# Mutating a minibinder against a DNA glycosylase

An arginine projects from a helix near the start of the target, a DNA-formamidopyrimidine glycosylase family protein, offering both a positive charge and a long stem to pack against. A 74-residue minibinder was modelled against this helix and a nearby strand.

Target sequence: MPELPEVETVMRGMRVHLEGHTISHASTHHTGLRWPFPPGLAKALSGRRVGGFARRGKYILITLSGGMVALLHLGMSGRIVLSRPDADEPVAPPARPAHLVIETRAGARCGLVDPRRFGMVDLV

Starting binder: QYIILDLNMSGLRKFFREEYRSMKSGEKSRTVTYNGLTYRVEKLKKAVRVYILEPKYGEAYIMTVDADKEEAAQ

Here is the predicted structure of the unmutated complex.
Amino acid sequence: MPELPEVETVMRGMRVHLEGHTISHASTHHTGLRWPFPPGLAKALSGRRVGGFARRGKYILITLSGGMVALLHLGMSGRIVLSRPDADEPVAPPARPAHLVIETRAGARCGLVDPRRFGMVDLV
Amino acid sequence: QYIILDLNMSGLRKFFREEYRSMKSGEKSRTVTYNGLTYRVEKLKKAVRVYILEPKYGEAYIMTVDADKEEAAQ
Repeated sequence: MPELPEVETVMRGMRVHLEGHTISHASTHHTGLRWPFPPGLAKALSGRRVGGFARRGKYILITLSGGMVALLHLGMSGRIVLSRPDADEPVAPPARPAHLVIETRAGARCGLVDPRRFGMVDLV
Repeated sequence: QYIILDLNMSGLRKFFREEYRSMKSGEKSRTVTYNGLTYRVEKLKKAVRVYILEPKYGEAYIMTVDADKEEAAQ
């Protein structure tokens, strides 16, 4: 099970690469994790600027433009895989498809991989 | 190119234990990049103290890893 230092590390790692960037595209695989994804999650994320990050326990809160907040919990098996398309060596794809993918206009790609689907994604 | 941390990675703590083992006599700290993130690792007597370095926010403490807990990595 992820501990709070690991969740803090993930939040800060996402922040380094995503804060201030605009989501160009998002996609999902499957209908959800522990719970269904919010209806229209990918469409709701597209075009939004990532404003900031906070952690509340094991939840990561991502502030988006327009007053929206994405709430993320990685459960026991969730991980975040970040990559850039301009690397000399491509990032190996995860062994399983990412359940949520966000791409930024600057070309960063962020995938949430949660094989046991014990995590959660919500929009508030 | 970079790859970010996997939350279920005992490998993160293992990486920092290996950093401790590679730090020479008199080496008090070092800056390392692992899986796309930059850290400062501070050598203690039986552990390393780890700080993440963010361009915008600077340095923040994240964890202390006991250098002699090999069974904890399993």

Every structure and outcome here reflects a computed view of the interface, not a laboratory result. Each step mutated the best design so far, and mutations were carried forward only where stated. Mutated residues belong to the binder, and their partners belong to the target.

## Step 1: Lysine in place of Glu54

Glu54, on the binder's fourth strand, formed salt bridges with target Arg12 and Arg15 and rested against Val16. Owing to the lysine, the predicted complex weakened greatly. No reliable pose emerged, probably because a positive charge now faced two arginines.

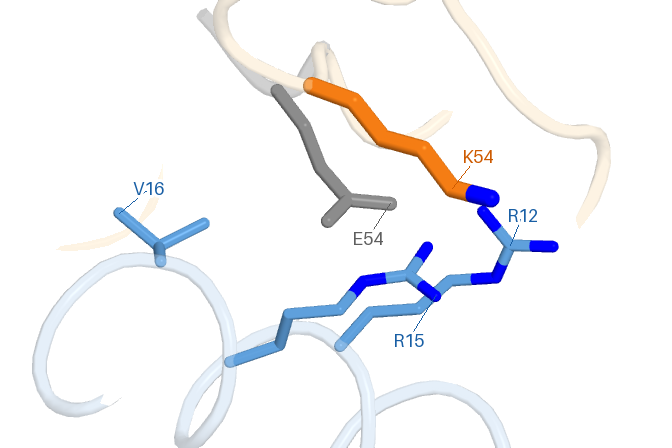
Lysine in place of Glu54, overlaid on the earlier pose near Arg12, Arg15 and Val16, with the old side chain gray, the new orange and target residues blue. Only one of the repeated predictions is pictured each time, with dashes for its possible hydrogen bonds; a bond that most other predictions lack is treated as absent in the text.

## Step 2: Glutamate in place of Asp6, histidine in place of Ala60, tyrosine in place of Ile62

Asp6 paired with target Arg79, while Ala60 grazed Arg12 and Ile62 grazed Pro5 and Thr9. Predicted binding after these mutations was sharply reduced. The binder could not be placed with confidence, and no single mutation could be blamed.

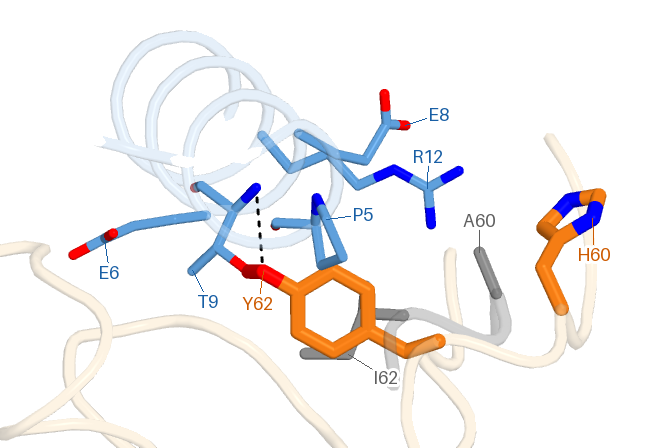
Tyrosine in place of Ile62 and histidine in place of Ala60, near target Pro5, Thr9 and Arg12.

## Step 3: Valine in place of Ile3, serine in place of Leu5, aspartate in place of Glu54

Ile3 lay against target Val91, Leu5 brushed Ile80, and Glu54 bridged Arg12 and Arg15. The prediction classed this mutant as affinity-reducing. Val3 and Ser5 made backbone hydrogen bonds to the target strand, but Asp54 scarcely reached the arginines. The lost salt bridges may have outweighed the gains, although that mutation was not isolated.

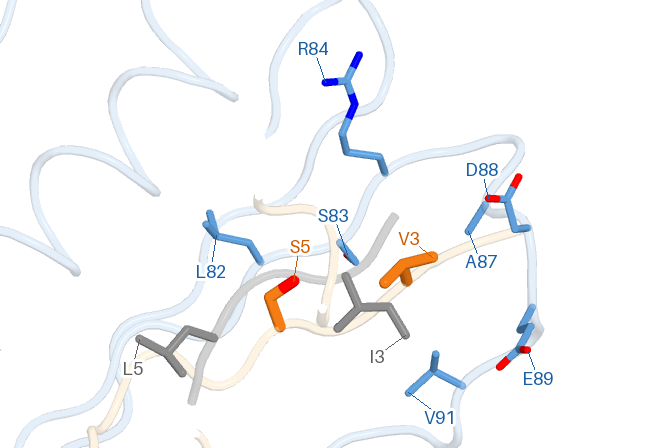
Valine in place of Ile3 and serine in place of Leu5, near target Leu82, Ser83, Arg84 and Val91.

## Step 4: Lysine in place of Leu5

Leu5, on the binder's first strand, only skimmed target Ile80. With lysine there, the complex was expected to be less stable. Lys5 made a backbone hydrogen bond with target Leu82, while binder Pro55 lost contact with target Val16. A long, charged side chain may have suited these nonpolar neighbors poorly.

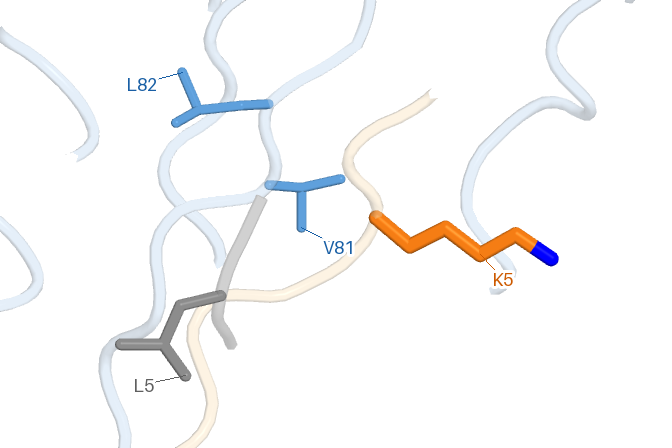
Lysine in place of Leu5, beside target Val81 and Leu82.

## Step 5: Phenylalanine in place of Gln1

Gln1, at the binder's tip, made glancing contact with target Arg84. Phenylalanine seemed to diminish the modelled affinity. It settled against target Ser83 and Arg109 and formed a backbone hydrogen bond with Val91, gains that did not explain the decline.

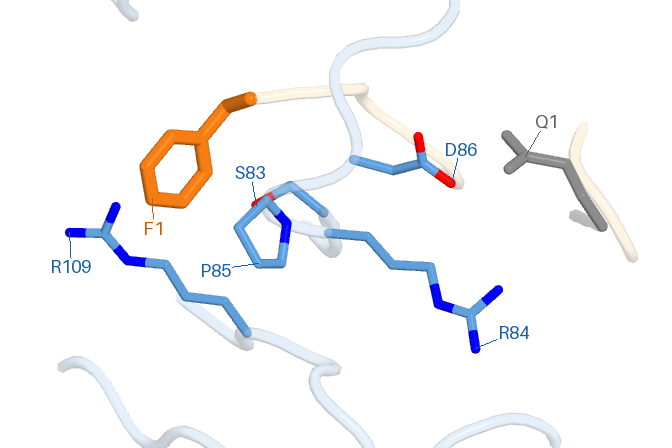
Phenylalanine in place of Gln1, near target Ser83, Arg84 and Arg109.

## Step 6: Leucine in place of Ser10, tyrosine in place of Gly11, arginine in place of Tyr57

Loop residues Ser10 and Gly11 had no lasting partners, whereas Tyr57 leaned on target Arg15 and hydrogen-bonded to Glu19. With these mutations, affinity was predicted to increase, and all three were carried forward.

Arg57 formed a salt bridge with target Glu19 despite lying near the like charge of Arg15. The pose shifted, bringing binder Tyr2 against target Val81 and Ser83. Leu10 and Tyr11 still made no steady contact, so the benefit could have come from either the new charge pair or an altered loop shape.

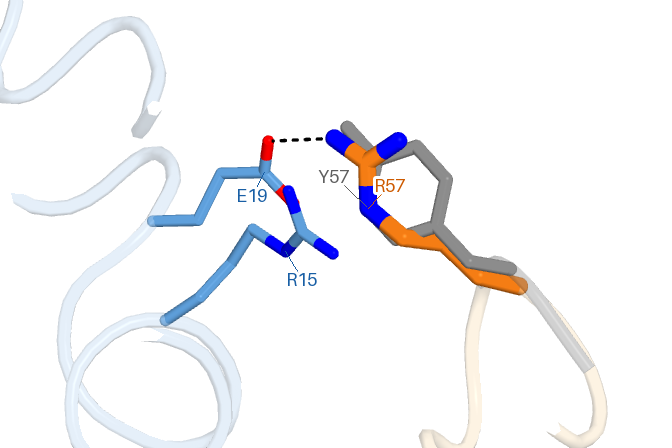
Arginine in place of Tyr57, with target Arg15 and Glu19.

## Step 7: Lysine in place of Leu7, methionine in place of Leu37, arginine in place of Glu54

Leu7 now touched target Glu6, Val7 and Leu74, Leu37 covered Gly13, and Glu54 retained its salt bridges. Owing to these mutations, the modelled complex weakened severely. No dependable pose remained. Charge reversal at position 54 was a plausible contributor, as in step 1.

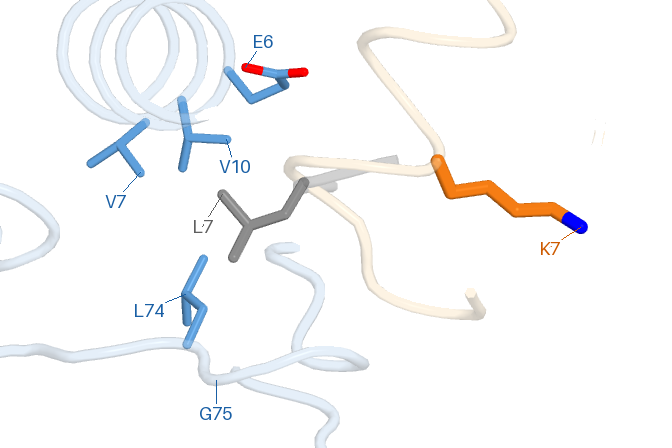
Lysine in place of Leu7, overlaid on the earlier pose near target Glu6, Val7 and Leu74.

## Step 8: Isoleucine in place of Gln1, glutamate in place of Asp6, isoleucine in place of Leu37

Gln1 hovered near the target strand's end, Asp6 lay against Arg79, and Leu37 against Gly13. Computed binding after these mutations was much reduced. The binder found no convincing position. Modest changes in length or branching may have spoiled the fit, but their effects could not be separated.

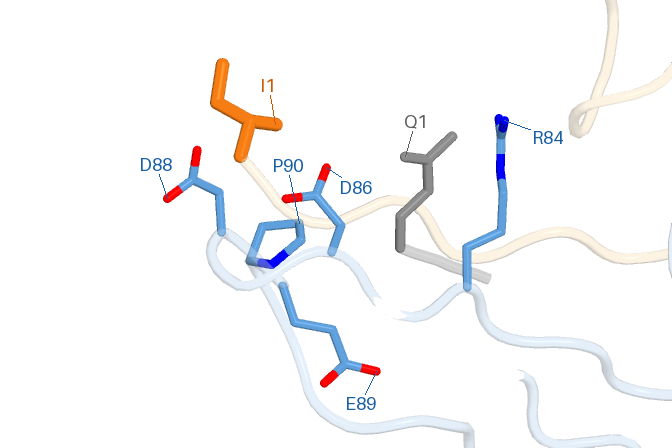
Isoleucine in place of Gln1, overlaid on the earlier pose near target Arg84, Asp86 and Glu89.

## Step 9: Valine in place of Ala60

Ala60, on the binder's fifth strand, hardly reached target Arg12. The valine mutant was predicted to be affinity-reducing. Val60 pressed on that arginine, the pose shifted, and backbone hydrogen bonds along the binder's first strand rearranged. The added bulk may have nudged the binder out of position.

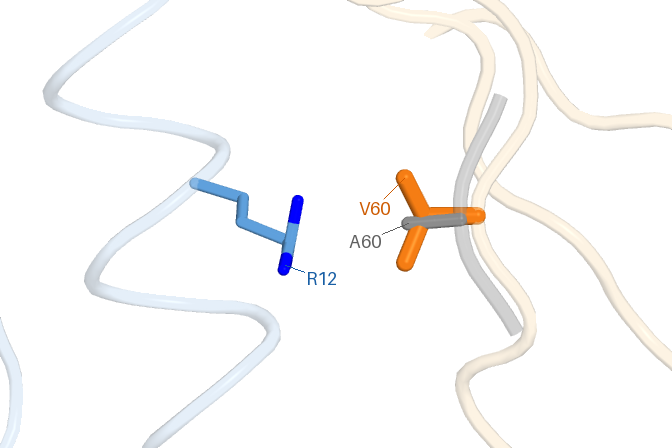
Valine in place of Ala60, beside target Arg12.

## Step 10: Glutamine in place of Leu5, tyrosine in place of Leu7, aspartate in place of Glu54

Leu5 occupied a nonpolar target patch formed by Val10, Gly13, Met14 and Ile80. Leu7 touched target Glu6, Val7 and Leu74, and Glu54 held Arg12 and Arg15. Given all three mutations, the complex was expected to be far less stable. No trustworthy pose resulted. Polarity in the patch, extra bulk and a shorter acid could each have contributed.

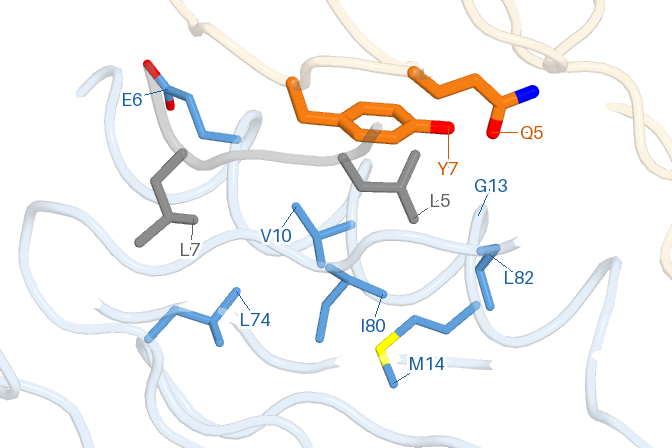
Tyrosine in place of Leu7 and glutamine in place of Leu5, overlaid on the earlier pose near target Val10, Met14, Leu74 and Ile80.

## Step 11: Alanine in place of Leu5

Besides filling that patch, Leu5 made a backbone hydrogen bond with target Ile80. Alanine seemed to enhance predicted affinity, giving a new best design so far.

The pose shifted. Binder Ile4 and Ala5 made backbone hydrogen bonds with target Leu82, as did binder Tyr2 with target Arg84. Binder Leu7 took over both the patch and the bond to Ile80. A smaller side chain probably let the strands pair in a more favorable register.

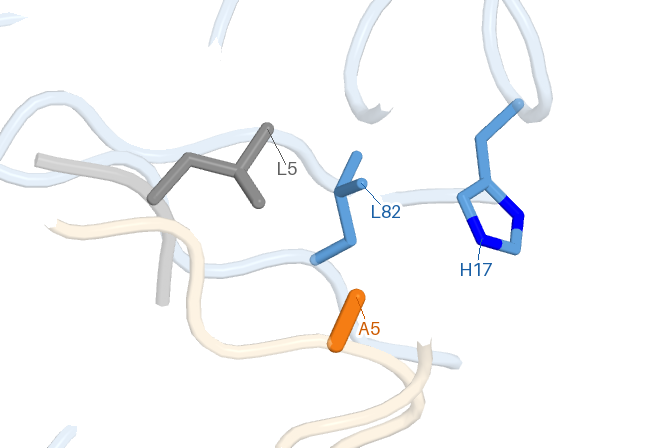
Alanine in place of Leu5, near target His17 and Leu82.

## Step 12: Tyrosine in place of Leu7

Leu7 now sat against target Val10, Gly13, Met14 and Ile80. With tyrosine there, affinity was predicted to fall steeply. Tyr7 kept the backbone bond but exchanged target Met14 for Leu82, and binder Tyr39 and Pro55 lost contacts with the target helix. The ring was perhaps too large for the patch.

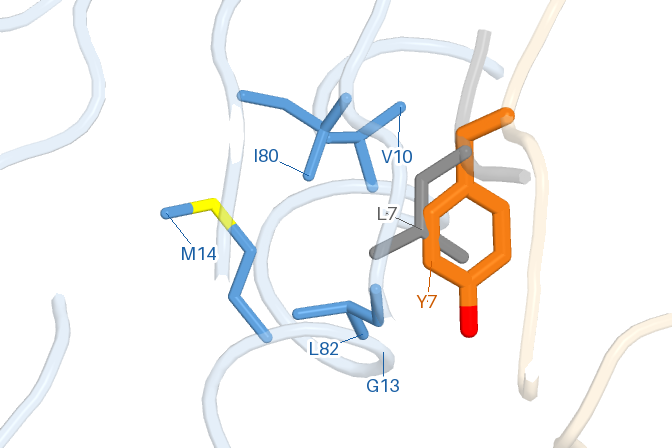
Tyrosine in place of Leu7, among target Val10, Gly13, Met14, Ile80 and Leu82.

## Step 13: Glutamate in place of Asp6, valine in place of Leu12, arginine in place of Ala60

Asp6 paired with target Arg79, helical Leu12 rested on target Glu6 and Thr9, and Ala60 grazed target Arg12. Owing to these mutations, the computed complex weakened greatly. Its pose was unresolved. Two arginines may have repelled each other, though the other mutations could also have mattered.

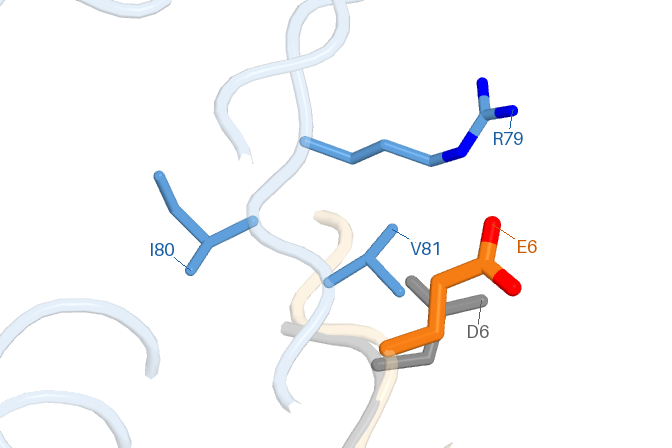
Glutamate in place of Asp6, near target Arg79, Ile80 and Val81.

## Step 14: Proline in place of Leu7

Leu7 engaged the patch through its side chain and target Ile80 through its backbone. Predicted binding after the change to proline was drastically reduced. No credible pose was found. Proline lacks an amide hydrogen and distorts strands, so it probably disrupted the pairing.

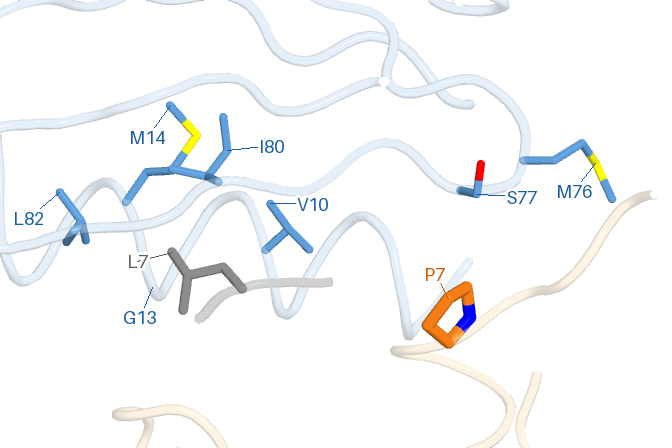
Proline in place of Leu7, overlaid on the earlier pose near target Val10, Met14 and Ile80.

## Step 15: Leucine in place of Glu54

Glu54 still touched target Val16 and bridged Arg12 and Arg15. The prediction classed the leucine mutant as strongly affinity-reducing. The binder's placement became uncertain. Because leucine brings no repelling charge, this suggested that losing the salt bridges was damaging in itself.

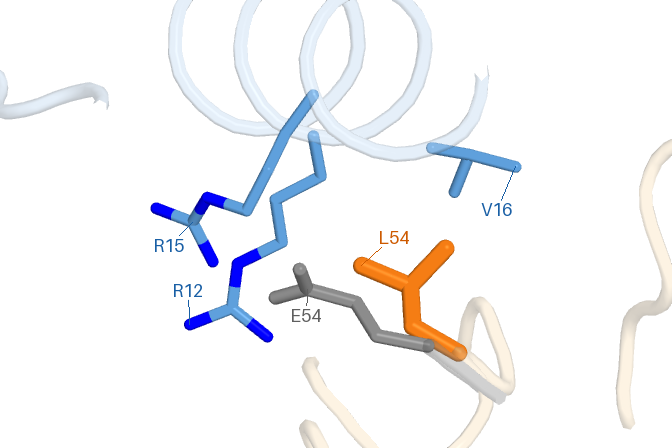
Leucine in place of Glu54, near target Arg12, Arg15 and Val16.

## Step 16: Isoleucine in place of Leu7

Leu7 filled the patch between the target's helix and strand. With isoleucine there, the complex was expected to be more stable, and the mutation was kept.

Ile7 contacted target Val10, Gly13, Met14 and Leu82 and preserved the backbone bond to Ile80. Binder Ala5 and Gly36 both gained contact with target His17. Isoleucine's beta-branched shape favors strands, and it may have improved the fit without adding volume.

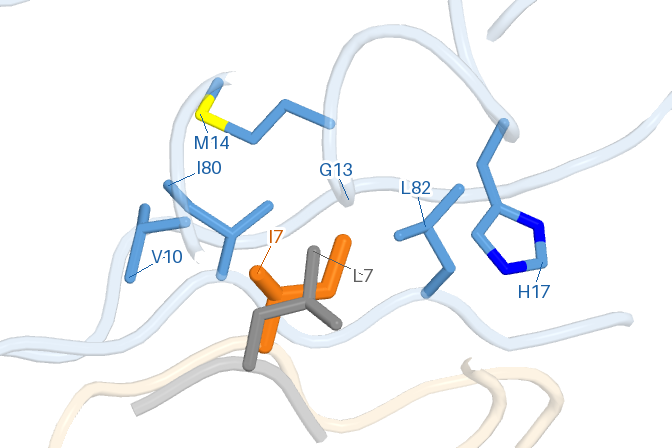
Isoleucine in place of Leu7, among target Val10, Met14, His17, Ile80 and Leu82.

## Step 17: Leucine in place of Ile4

Ile4 lay along target Leu82, Ser83 and Arg84. Leucine seemed to diminish modelled affinity severely. It kept the backbone bond to target Leu82 but lost Arg84, and both new contacts with His17 disappeared. Beta branching may have steadied the binder's strand here too.

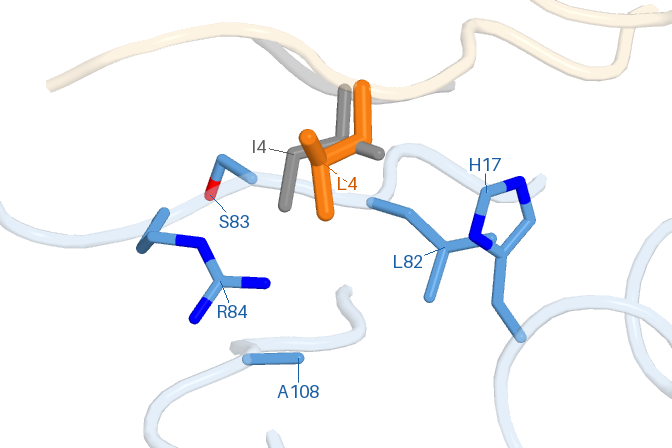
Leucine in place of Ile4, near target His17, Leu82, Ser83 and Arg84.

## Step 18: Leucine in place of Ala5, serine in place of Leu12, tyrosine in place of Ala60

Ala5 touched target His17 and Leu82, Leu12 covered Glu6 and Thr9, and Ala60 skimmed Arg12. With these mutations, affinity was predicted to drop sharply. The pose shifted, Leu5 lost target His17, Ser12 had no steady partner, and Tyr60 met target Glu8 and Arg12. Crowding and lost packing were both possible causes.

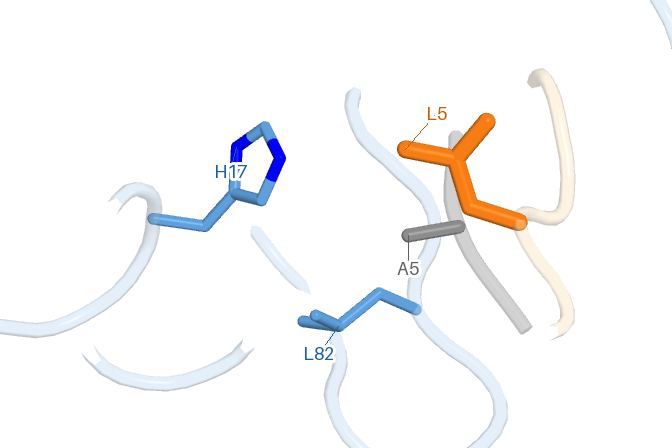
Leucine in place of Ala5, beside target His17 and Leu82.

## Step 19: Threonine in place of Ala60

Ala60 remained just within reach of target Arg12. Owing to the threonine, the predicted complex weakened greatly. Thr60 hydrogen-bonded to that arginine, but binder Gln1 lost its hydrogen bond to target Ser83, and Ala5 left His17. As with valine, a larger residue here apparently disturbed distant contacts.

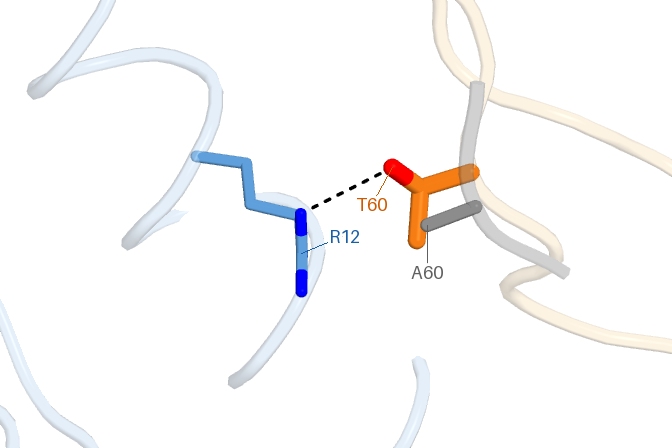
Threonine in place of Ala60, beside target Arg12.

## What this target wants from a binder

The design from step 16 was the best overall, with predicted binding far better than at the start. It carried the new residues Ala5, Ile7, Leu10, Tyr11 and Arg57.

Final binder: QYIIADINMLYLRKFFREEYRSMKSGEKSRTVTYNGLTYRVEKLKKAVRVYILEPKRGEAYIMTVDADKEEAAQ

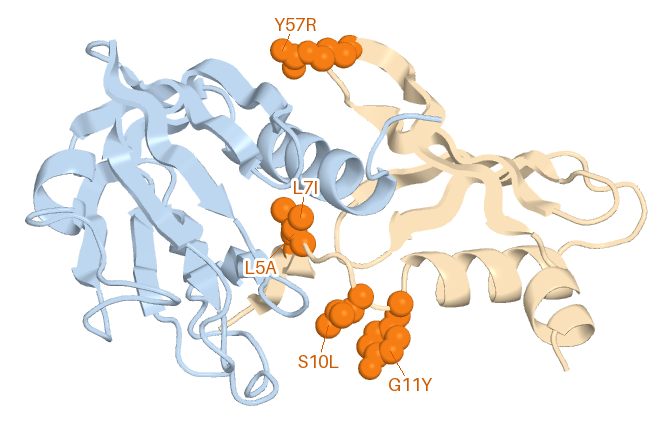
The final complex, with the target pale blue, the binder pale orange and the changed side chains as orange spheres.

The predictions favored a first strand paired backbone to backbone with the target between Ile80 and Arg84. That strand did best with beta-branched Ile4, small Ala5, and Ile7 in the nonpolar patch. Along the target helix, they favored glutamate at binder position 54, with the charge and reach to engage both Arg12 and Arg15. Binder Asp6 and Arg57 supplied further salt bridges, and Leu12 and Leu37 supplied packing, although none of these was mutated alone.

The predictions disfavored a positive or nonpolar residue at binder position 54, tyrosine or proline at 7, lysine at 5, leucine at 4 and phenylalanine at 1. They also disfavored enlarging Ala60, even when the larger side chain made new contacts.